Design review: a minibinder for an archaeal histone methyltransferase

A lone histidine marks this site, in a loop that also carries leucines, an isoleucine and a glycine. The target is the histone H3 lysine-4 N-trimethyltransferase of a Candidatus Woesearchaeota archaeon, possibly a single domain of it, and the binder has 90 residues.

Target sequence: MIKQKSRIHGYGIFAERKIAKNEEFYKIPLDNILGHNAPKAAHIGDGLYVLDEKVLNWVNHSCEPNSAIDLGKTVLYALREIASGEEITVDYDKTEGEGDKIPCNCGSRLCRGYFTGLV

Starting binder: GKEKEFEKKRKERERIARVMKRIEKAKERLEKKYRVSISPPFDEPGATMTIELVSRDGKFRFTAEFKAEDIERAIKKLFRAIKLLERRLQ

Structure prediction before any mutation:
Amino acid sequence: MIKQKSRIHGYGIFAERKIAKNEEFYKIPLDNILGHNAPKAAHIGDGLYVLDEKVLNWVNHSCEPNSAIDLGKTVLYALREIASGEEITVDYDKTEGEGDKIPCNCGSRLCRGYFTGLV
Amino acid sequence: GKEKEFEKKRKERERIARVMKRIEKAKERLEKKYRVSISPPFDEPGATMTIELVSRDGKFRFTAEFKAEDIERAIKKLFRAIKLLERRLQ
Repeated sequence: MIKQKSRIHGYGIFAERKIAKNEEFYKIPLDNILGHNAPKAAHIGDGLYVLDEKVLNWVNHSCEPNSAIDLGKTVLYALREIASGEEITVDYDKTEGEGDKIPCNCGSRLCRGYFTGLV
Repeated sequence: GKEKEFEKKRKERERIARVMKRIEKAKERLEKKYRVSISPPFDEPGATMTIELVSRDGKFRFTAEFKAEDIERAIKKLFRAIKLLERRLQ
């Protein structure tokens, strides 16, 4: 995975190879866990949040994502096949329990216009 | 006035001391895996306190901020959340 300029927002994370449907392609590091929400933090269950400045902080939201966070295993996995060069996205509304509404520019025809988080 | 405010602060310090004693019991279970610190030394209402737990292999680091008046609830929630995470990762 590589960090590059995104059409969605700022920088994003992009696949460097084909990723198979249901493949667990990223293990989220747990060396910086917060017991409270914070900007760029991702909820990993039970009121715990992770800051991962190399990857997860840069994964953008989409209302039609190609990836998801598995809270039980603390991994990213593919919801469908992801092509090399495709931006990796998740639906943060499915994992964030609280936060502000952030304007969404994911470009999906099913875009809700916002997603939940602290940015 | 001052006597009521002084007495209120004294009772709150006593309550917090009892909570810290209970936390010490829970801490014994975690000390096999984590070093636990709470700072700054607390005891004023409204003060922000930080708890940090670091696993001995450095793989897990937990940090939480809470207000002194919420200390009992905040620490109970944090320790429970850590236990649940550990079970999920085994």

All structures and binding outcomes here are computed, and none has been measured.

At the start, the binder's third strand lies along the target loop from Leu30 to His36, held by backbone hydrogen bonds from binder Arg61 and Thr63. Its second helix faces target Asp46 and Leu48. Each candidate is built on the baseline, the best design up to that point, and compared with it.

1. Per the model, E31A, T63Y and A64T together greatly enhance recognition of the target. On the third strand, Tyr63 keeps the backbone bonds to target Ile33 and Gly35 and adds packing against Leu34 and His36, while Thr64 settles against Gly35. Binder position 31, in the first helix, makes no lasting contact. The pose shifts: binder Phe62 and Lys77 gain contacts with the loop, while Leu84 and Leu85 leave target Asp46 and Leu48. A closer fit along the loop may explain the gain, though no swap is isolated. This becomes the baseline.

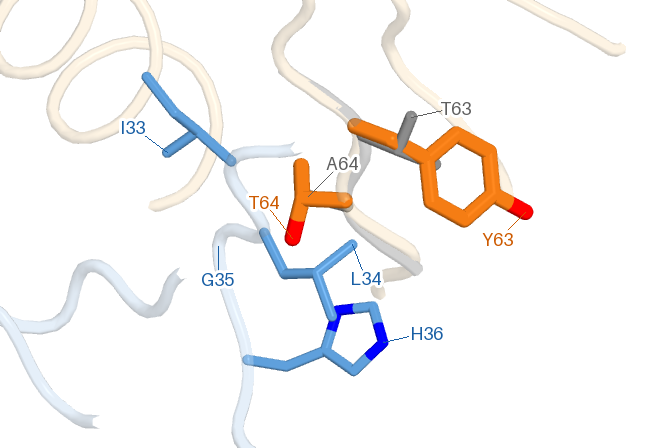
T63Y and A64T beside target Ile33, Leu34, Gly35 and His36, with old side chains gray, new ones orange and target residues blue. In every panel, a dashed line is a polar contact in that particular model; the text follows the consensus of the predictions, so the two can differ.

2. G46N, R61K and R88Q probably impair binding. Arg88, on the second helix, hydrogen-bonds to the backbone of target Ile28 and to both backbone and side chain of Thr74. The shorter glutamine keeps Ile28 and gains a bond with Lys27, but loses Thr74, as does binder Leu84. Lys61 drops the arginine's bond to target Asn32, and binder loop position 46 stays clear of the target. The lost bonds are a plausible cause.

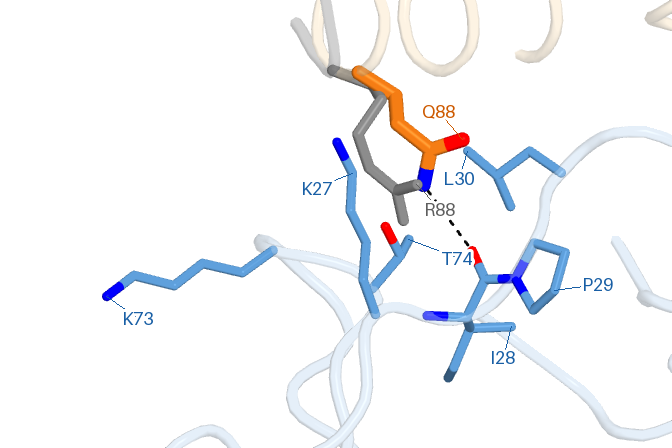
R88Q with target Lys27, Ile28, Leu30 and Thr74.

3. Introducing F60V, L85T and R88K sharply decreases predicted affinity. Binder Phe60 and Leu85 both cover target Leu30, and Leu85 also meets Ile33. The smaller valine and threonine only graze this hydrophobic patch. Lys88 holds no lasting contact, which suggests that positive charge alone cannot replace the arginine.

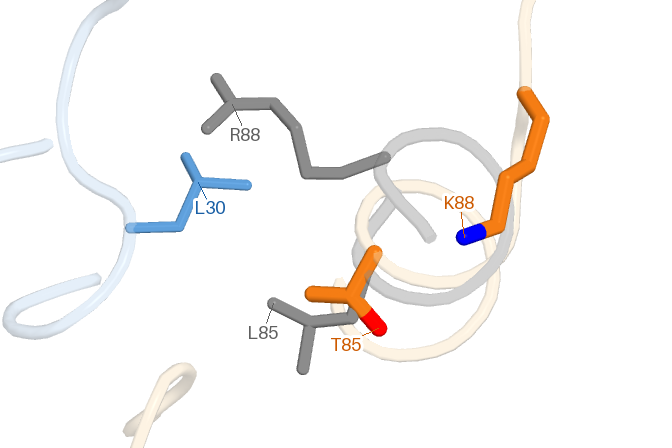
R88K and L85T near target Leu30, with the old binder laid onto the new pose.

4. For this binder, F62L, E65D and L85Q are predicted to hinder binding severely. The Phe62 ring spans target Ile33, Leu34, Gly35 and Leu48, whereas leucine reaches only the first two. At position 65, the shorter aspartate hardly meets target His36, and polar Gln85 gives up the packing on Leu30 and Ile33. Each swap appears to leave less surface buried.

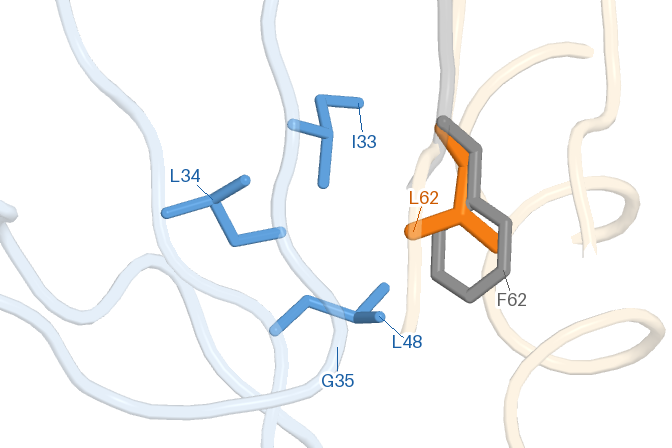
F62L with target Ile33, Leu34, Gly35 and Leu48.

5. Engineered into the baseline, R61K, R80P and L84Y greatly loosen modelled binding. No reliable pose emerges, so the new contacts are unknown. In the baseline, binder Arg61 bonds to target Asn32, Arg80 to the backbone of Asp46, and Leu84 rests on Leu30 and Thr74. Proline is a natural suspect, since it removes that Arg80 bond and tends to disrupt a helix.

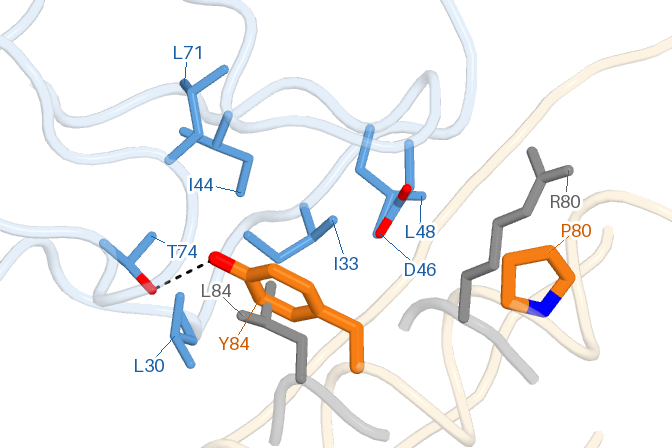
L84Y and R80P with target Leu30, Asp46, Leu48 and Thr74.

6. Per the model, F60I, F62M and Y63F badly impair recognition of the target. The complex cannot be placed with confidence. All three side chains remain hydrophobic, but the strand loses the two rings that cover target Leu30, Ile33 and Leu48, along with the tyrosine hydroxyl. Shape may matter here as much as hydrophobicity.

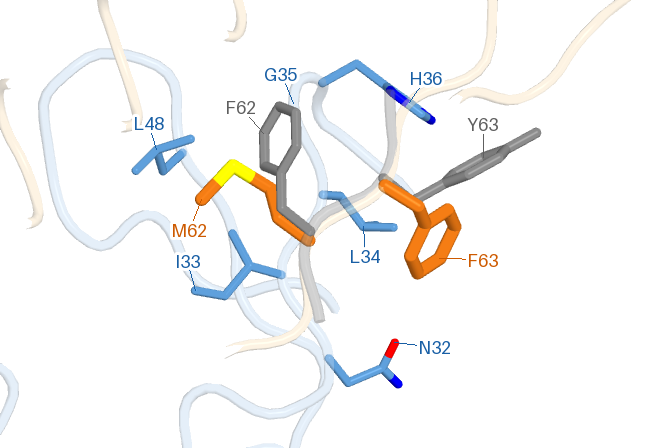
Y63F and F62M with target Ile33, Leu34, Gly35, His36 and Leu48.

7. F62M, Y63N and A81M probably weaken binding a great deal. Again there is no dependable pose. Flexible methionine replaces the Phe62 ring, a small amide replaces the tyrosine against target Leu34 and His36, and Met81 may crowd the spot where alanine meets target Leu48. F62M is shared with the previous candidate, which is suggestive but not conclusive.

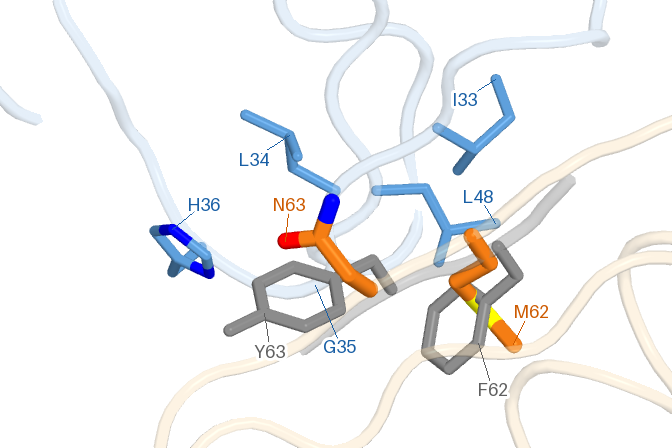
Y63N and F62M with target Ile33, Leu34, His36 and Leu48.

8. Introducing T48I, Y63I and L78M leaves predicted affinity about the same. Binder positions 48 and 78, in the second strand and second helix, have no lasting target contact. Ile63 loses the packing on target Leu34 and His36 but keeps the backbone bonds to Ile33 and Gly35. The ring therefore seems dispensable in this combination, perhaps because isoleucine suits a strand well. The baseline is unchanged.

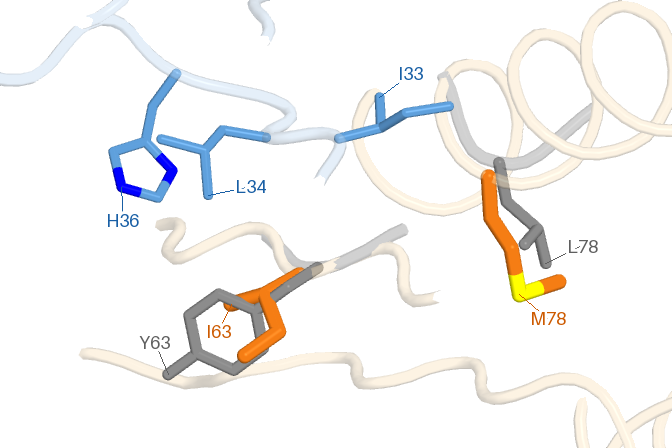
Y63I and L78M with target Ile33, Leu34 and His36.

9. For this binder, F60Y, F62V and K77R are expected to hinder binding greatly. The model finds no convincing pose. Valine is probably too short to bridge target Ile33 and Leu48 as Phe62 does. The other swaps add a hydroxyl near target Leu30 and enlarge the helix residue that bonds to Gly35, and either may contribute.

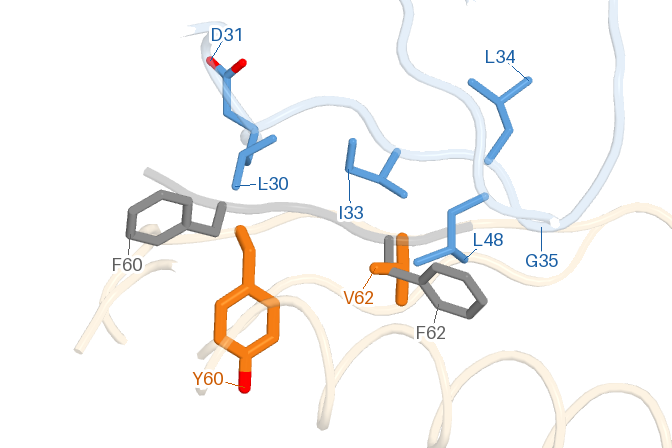
F62V and F60Y with target Leu30, Ile33, Leu34, Gly35 and Leu48.

10. Engineered into the baseline, R61N, E65L and R88E loosen predicted binding. Glu88 forms a salt bridge with target Lys27 but gives up the bonds to Ile28 and Thr74. Asn61 loses target Asn32, while Leu65 still packs on His36 and adds a backbone bond. The new charge pair apparently does not repay the loss of both arginines.

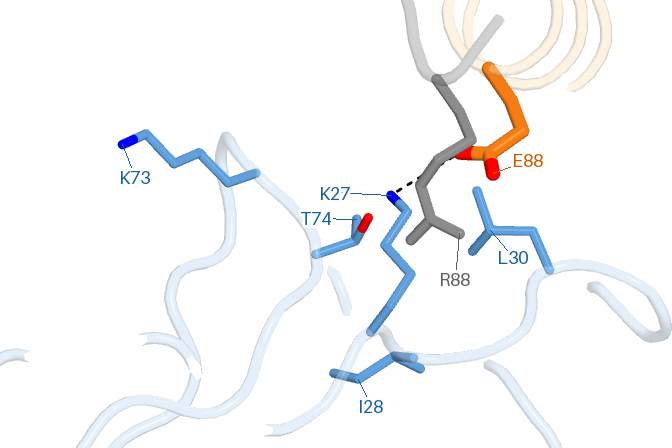
R88E with target Lys27, Ile28, Leu30 and Thr74.

11. Per the model, K59L, K77L and L84I leave recognition essentially intact. Binder loop position 59 only brushes target Leu30 and Asp31 with either side chain. Leu77 trades the hydrogen bond to target Gly35 for broader packing on Gly35, Gly47 and Leu48. Ile84 keeps Leu30 but loses Thr74. Gains and losses may cancel, and the baseline stands.

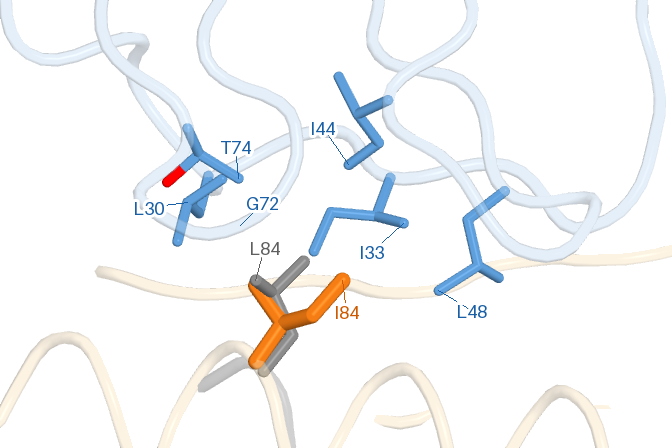
L84I with target Leu30, Ile33, Leu48 and Thr74.

12. Y63M, E65W and R87G probably impair binding. Met63 keeps the backbone bonds and target His36 but loses Leu34, and Trp65 finds no partner beyond His36 despite its size. Gly87 removes a hydrogen bond to the backbone of target Gly72 and may destabilize the second helix. Binder Arg61 also loses its bond to target Asn32.

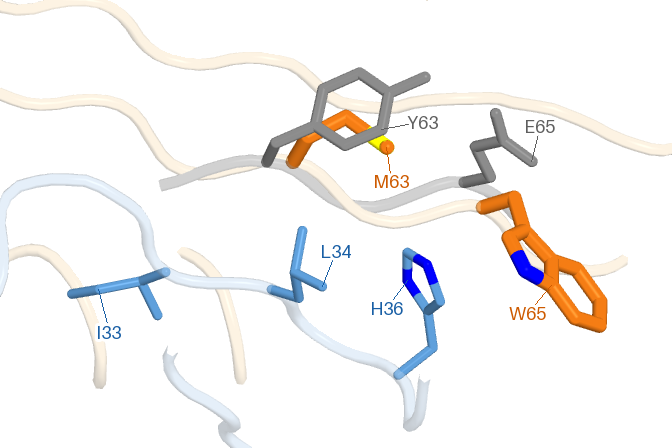
Y63M and E65W with target Ile33, Leu34 and His36.

13. Introducing K77E, R80Y and R88L steeply lowers predicted affinity. No trustworthy pose remains. The swaps strip three basic side chains from the second helix, which had bonded to the target backbone at Gly35, Asp46, Ile28 and Thr74. Losing these donors together is a likely cause, and Glu77 may also be repelled by target Asp46.

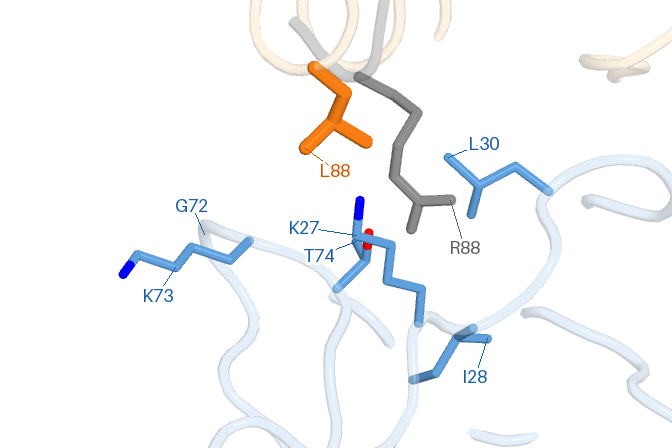
R88L with target Lys27, Ile28, Leu30 and Thr74.

14. For this binder, Y63D, E65T and R88W hinder modelled binding. Trp88 packs on target Lys27 and Leu30 but makes none of the arginine's hydrogen bonds, so bulk seems a poor substitute. Asp63 and Thr65 make backbone bonds to the loop without packing on target His36. Binder Phe60 and Leu85 also slip off target Leu30.

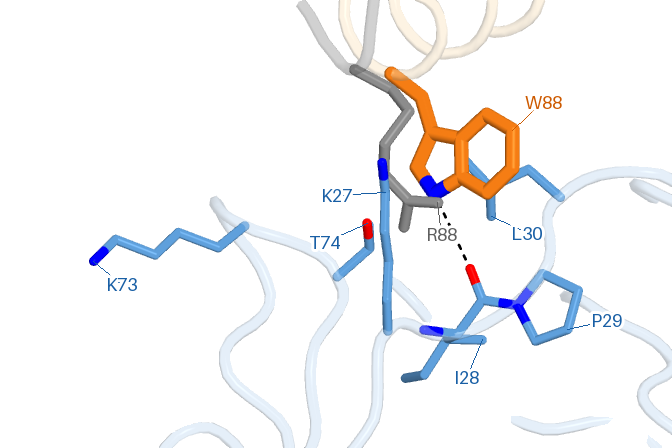
R88W with target Lys27, Ile28, Leu30 and Thr74.

15. Engineered into the baseline, E7K, G46D and L85I tighten predicted binding. Binder Lys7, in the first helix, and Asp46, in a loop, make no lasting target contact. Ile85 stays on target Ile33 but no longer packs on Leu30. The contacts do not explain the gain, which could come from any of the swaps. All three carry forward as the new baseline.

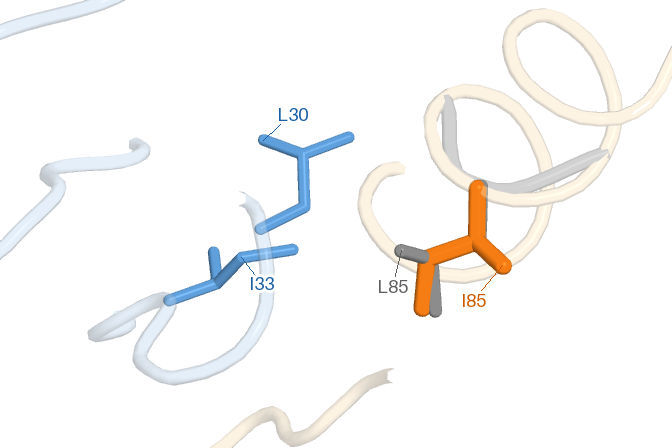
L85I with target Leu30 and Ile33.

16. Per the model, R61A, L84Y and R88T impair recognition of the target. Tyr84 leaves target Leu30 and spreads over Ile44, Gly45, Asp46, Leu48 and Thr74, hydrogen-bonding to Ile44 and Asp46. However, Ala61 loses target Asn32, and Thr88 scarcely reaches Lys27, Leu30 or Thr74. The tyrosine can evidently be accommodated, but its contacts do not appear to offset those losses.

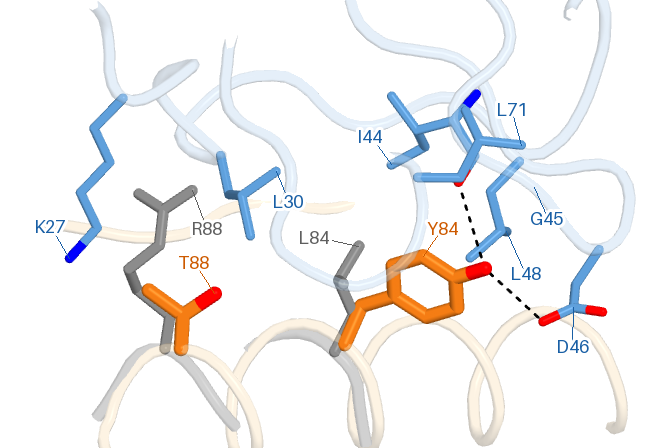
L84Y and R88T with target Lys27, Leu30, Ile44, Asp46 and Leu48.

The best design is candidate 15, which adds E7K, G46D and L85I to E31A, T63Y and A64T. It is predicted to bind far better than the start, with a confidently modelled interface.

Final binder: GKEKEFKKKRKERERIARVMKRIEKAKERLAKKYRVSISPPFDEPDATMTIELVSRDGKFRFYTEFKAEDIERAIKKLFRAIKLIERRLQ

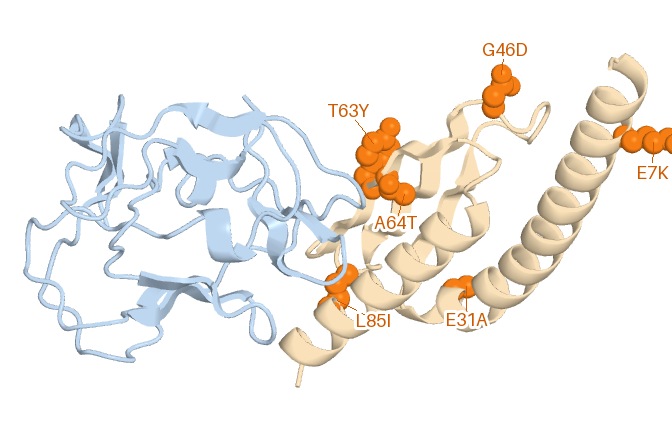
The whole final complex, with the target pale blue, the binder pale orange and side chains that differ from the start as orange spheres.

The predictions favor a strand paired with the target's Leu30 to His36 loop through the backbone of binder positions 61, 63 and 65, with a helix packed alongside. Since every candidate combines swaps, the preferences at single positions are inferences. On the strand, they favor phenylalanine at 60 over target Leu30, and at 62 across Ile33, Leu34, Gly35 and Leu48. Every candidate lacking either ring is predicted to be much weaker. Arg61 supplies the bond to target Asn32, while Tyr63, Thr64 and Glu65 meet His36, with isoleucine tolerated at 63.

On the helix, the predictions favor long hydrogen-bond donors: Arg80 for the backbone of target Asp46, and Arg88 for Ile28 and Thr74, despite the like charge of nearby Lys27. Binder position 77 accepts lysine or leucine, 81 fits alanine against target Leu48, and 84 and 85 suit leucine or isoleucine over target Leu30 and Ile33. The changes to avoid, on this modelling, are replacing either phenylalanine, giving up Arg61 or Arg88, putting a polar residue at 85, and placing proline in the binding helix.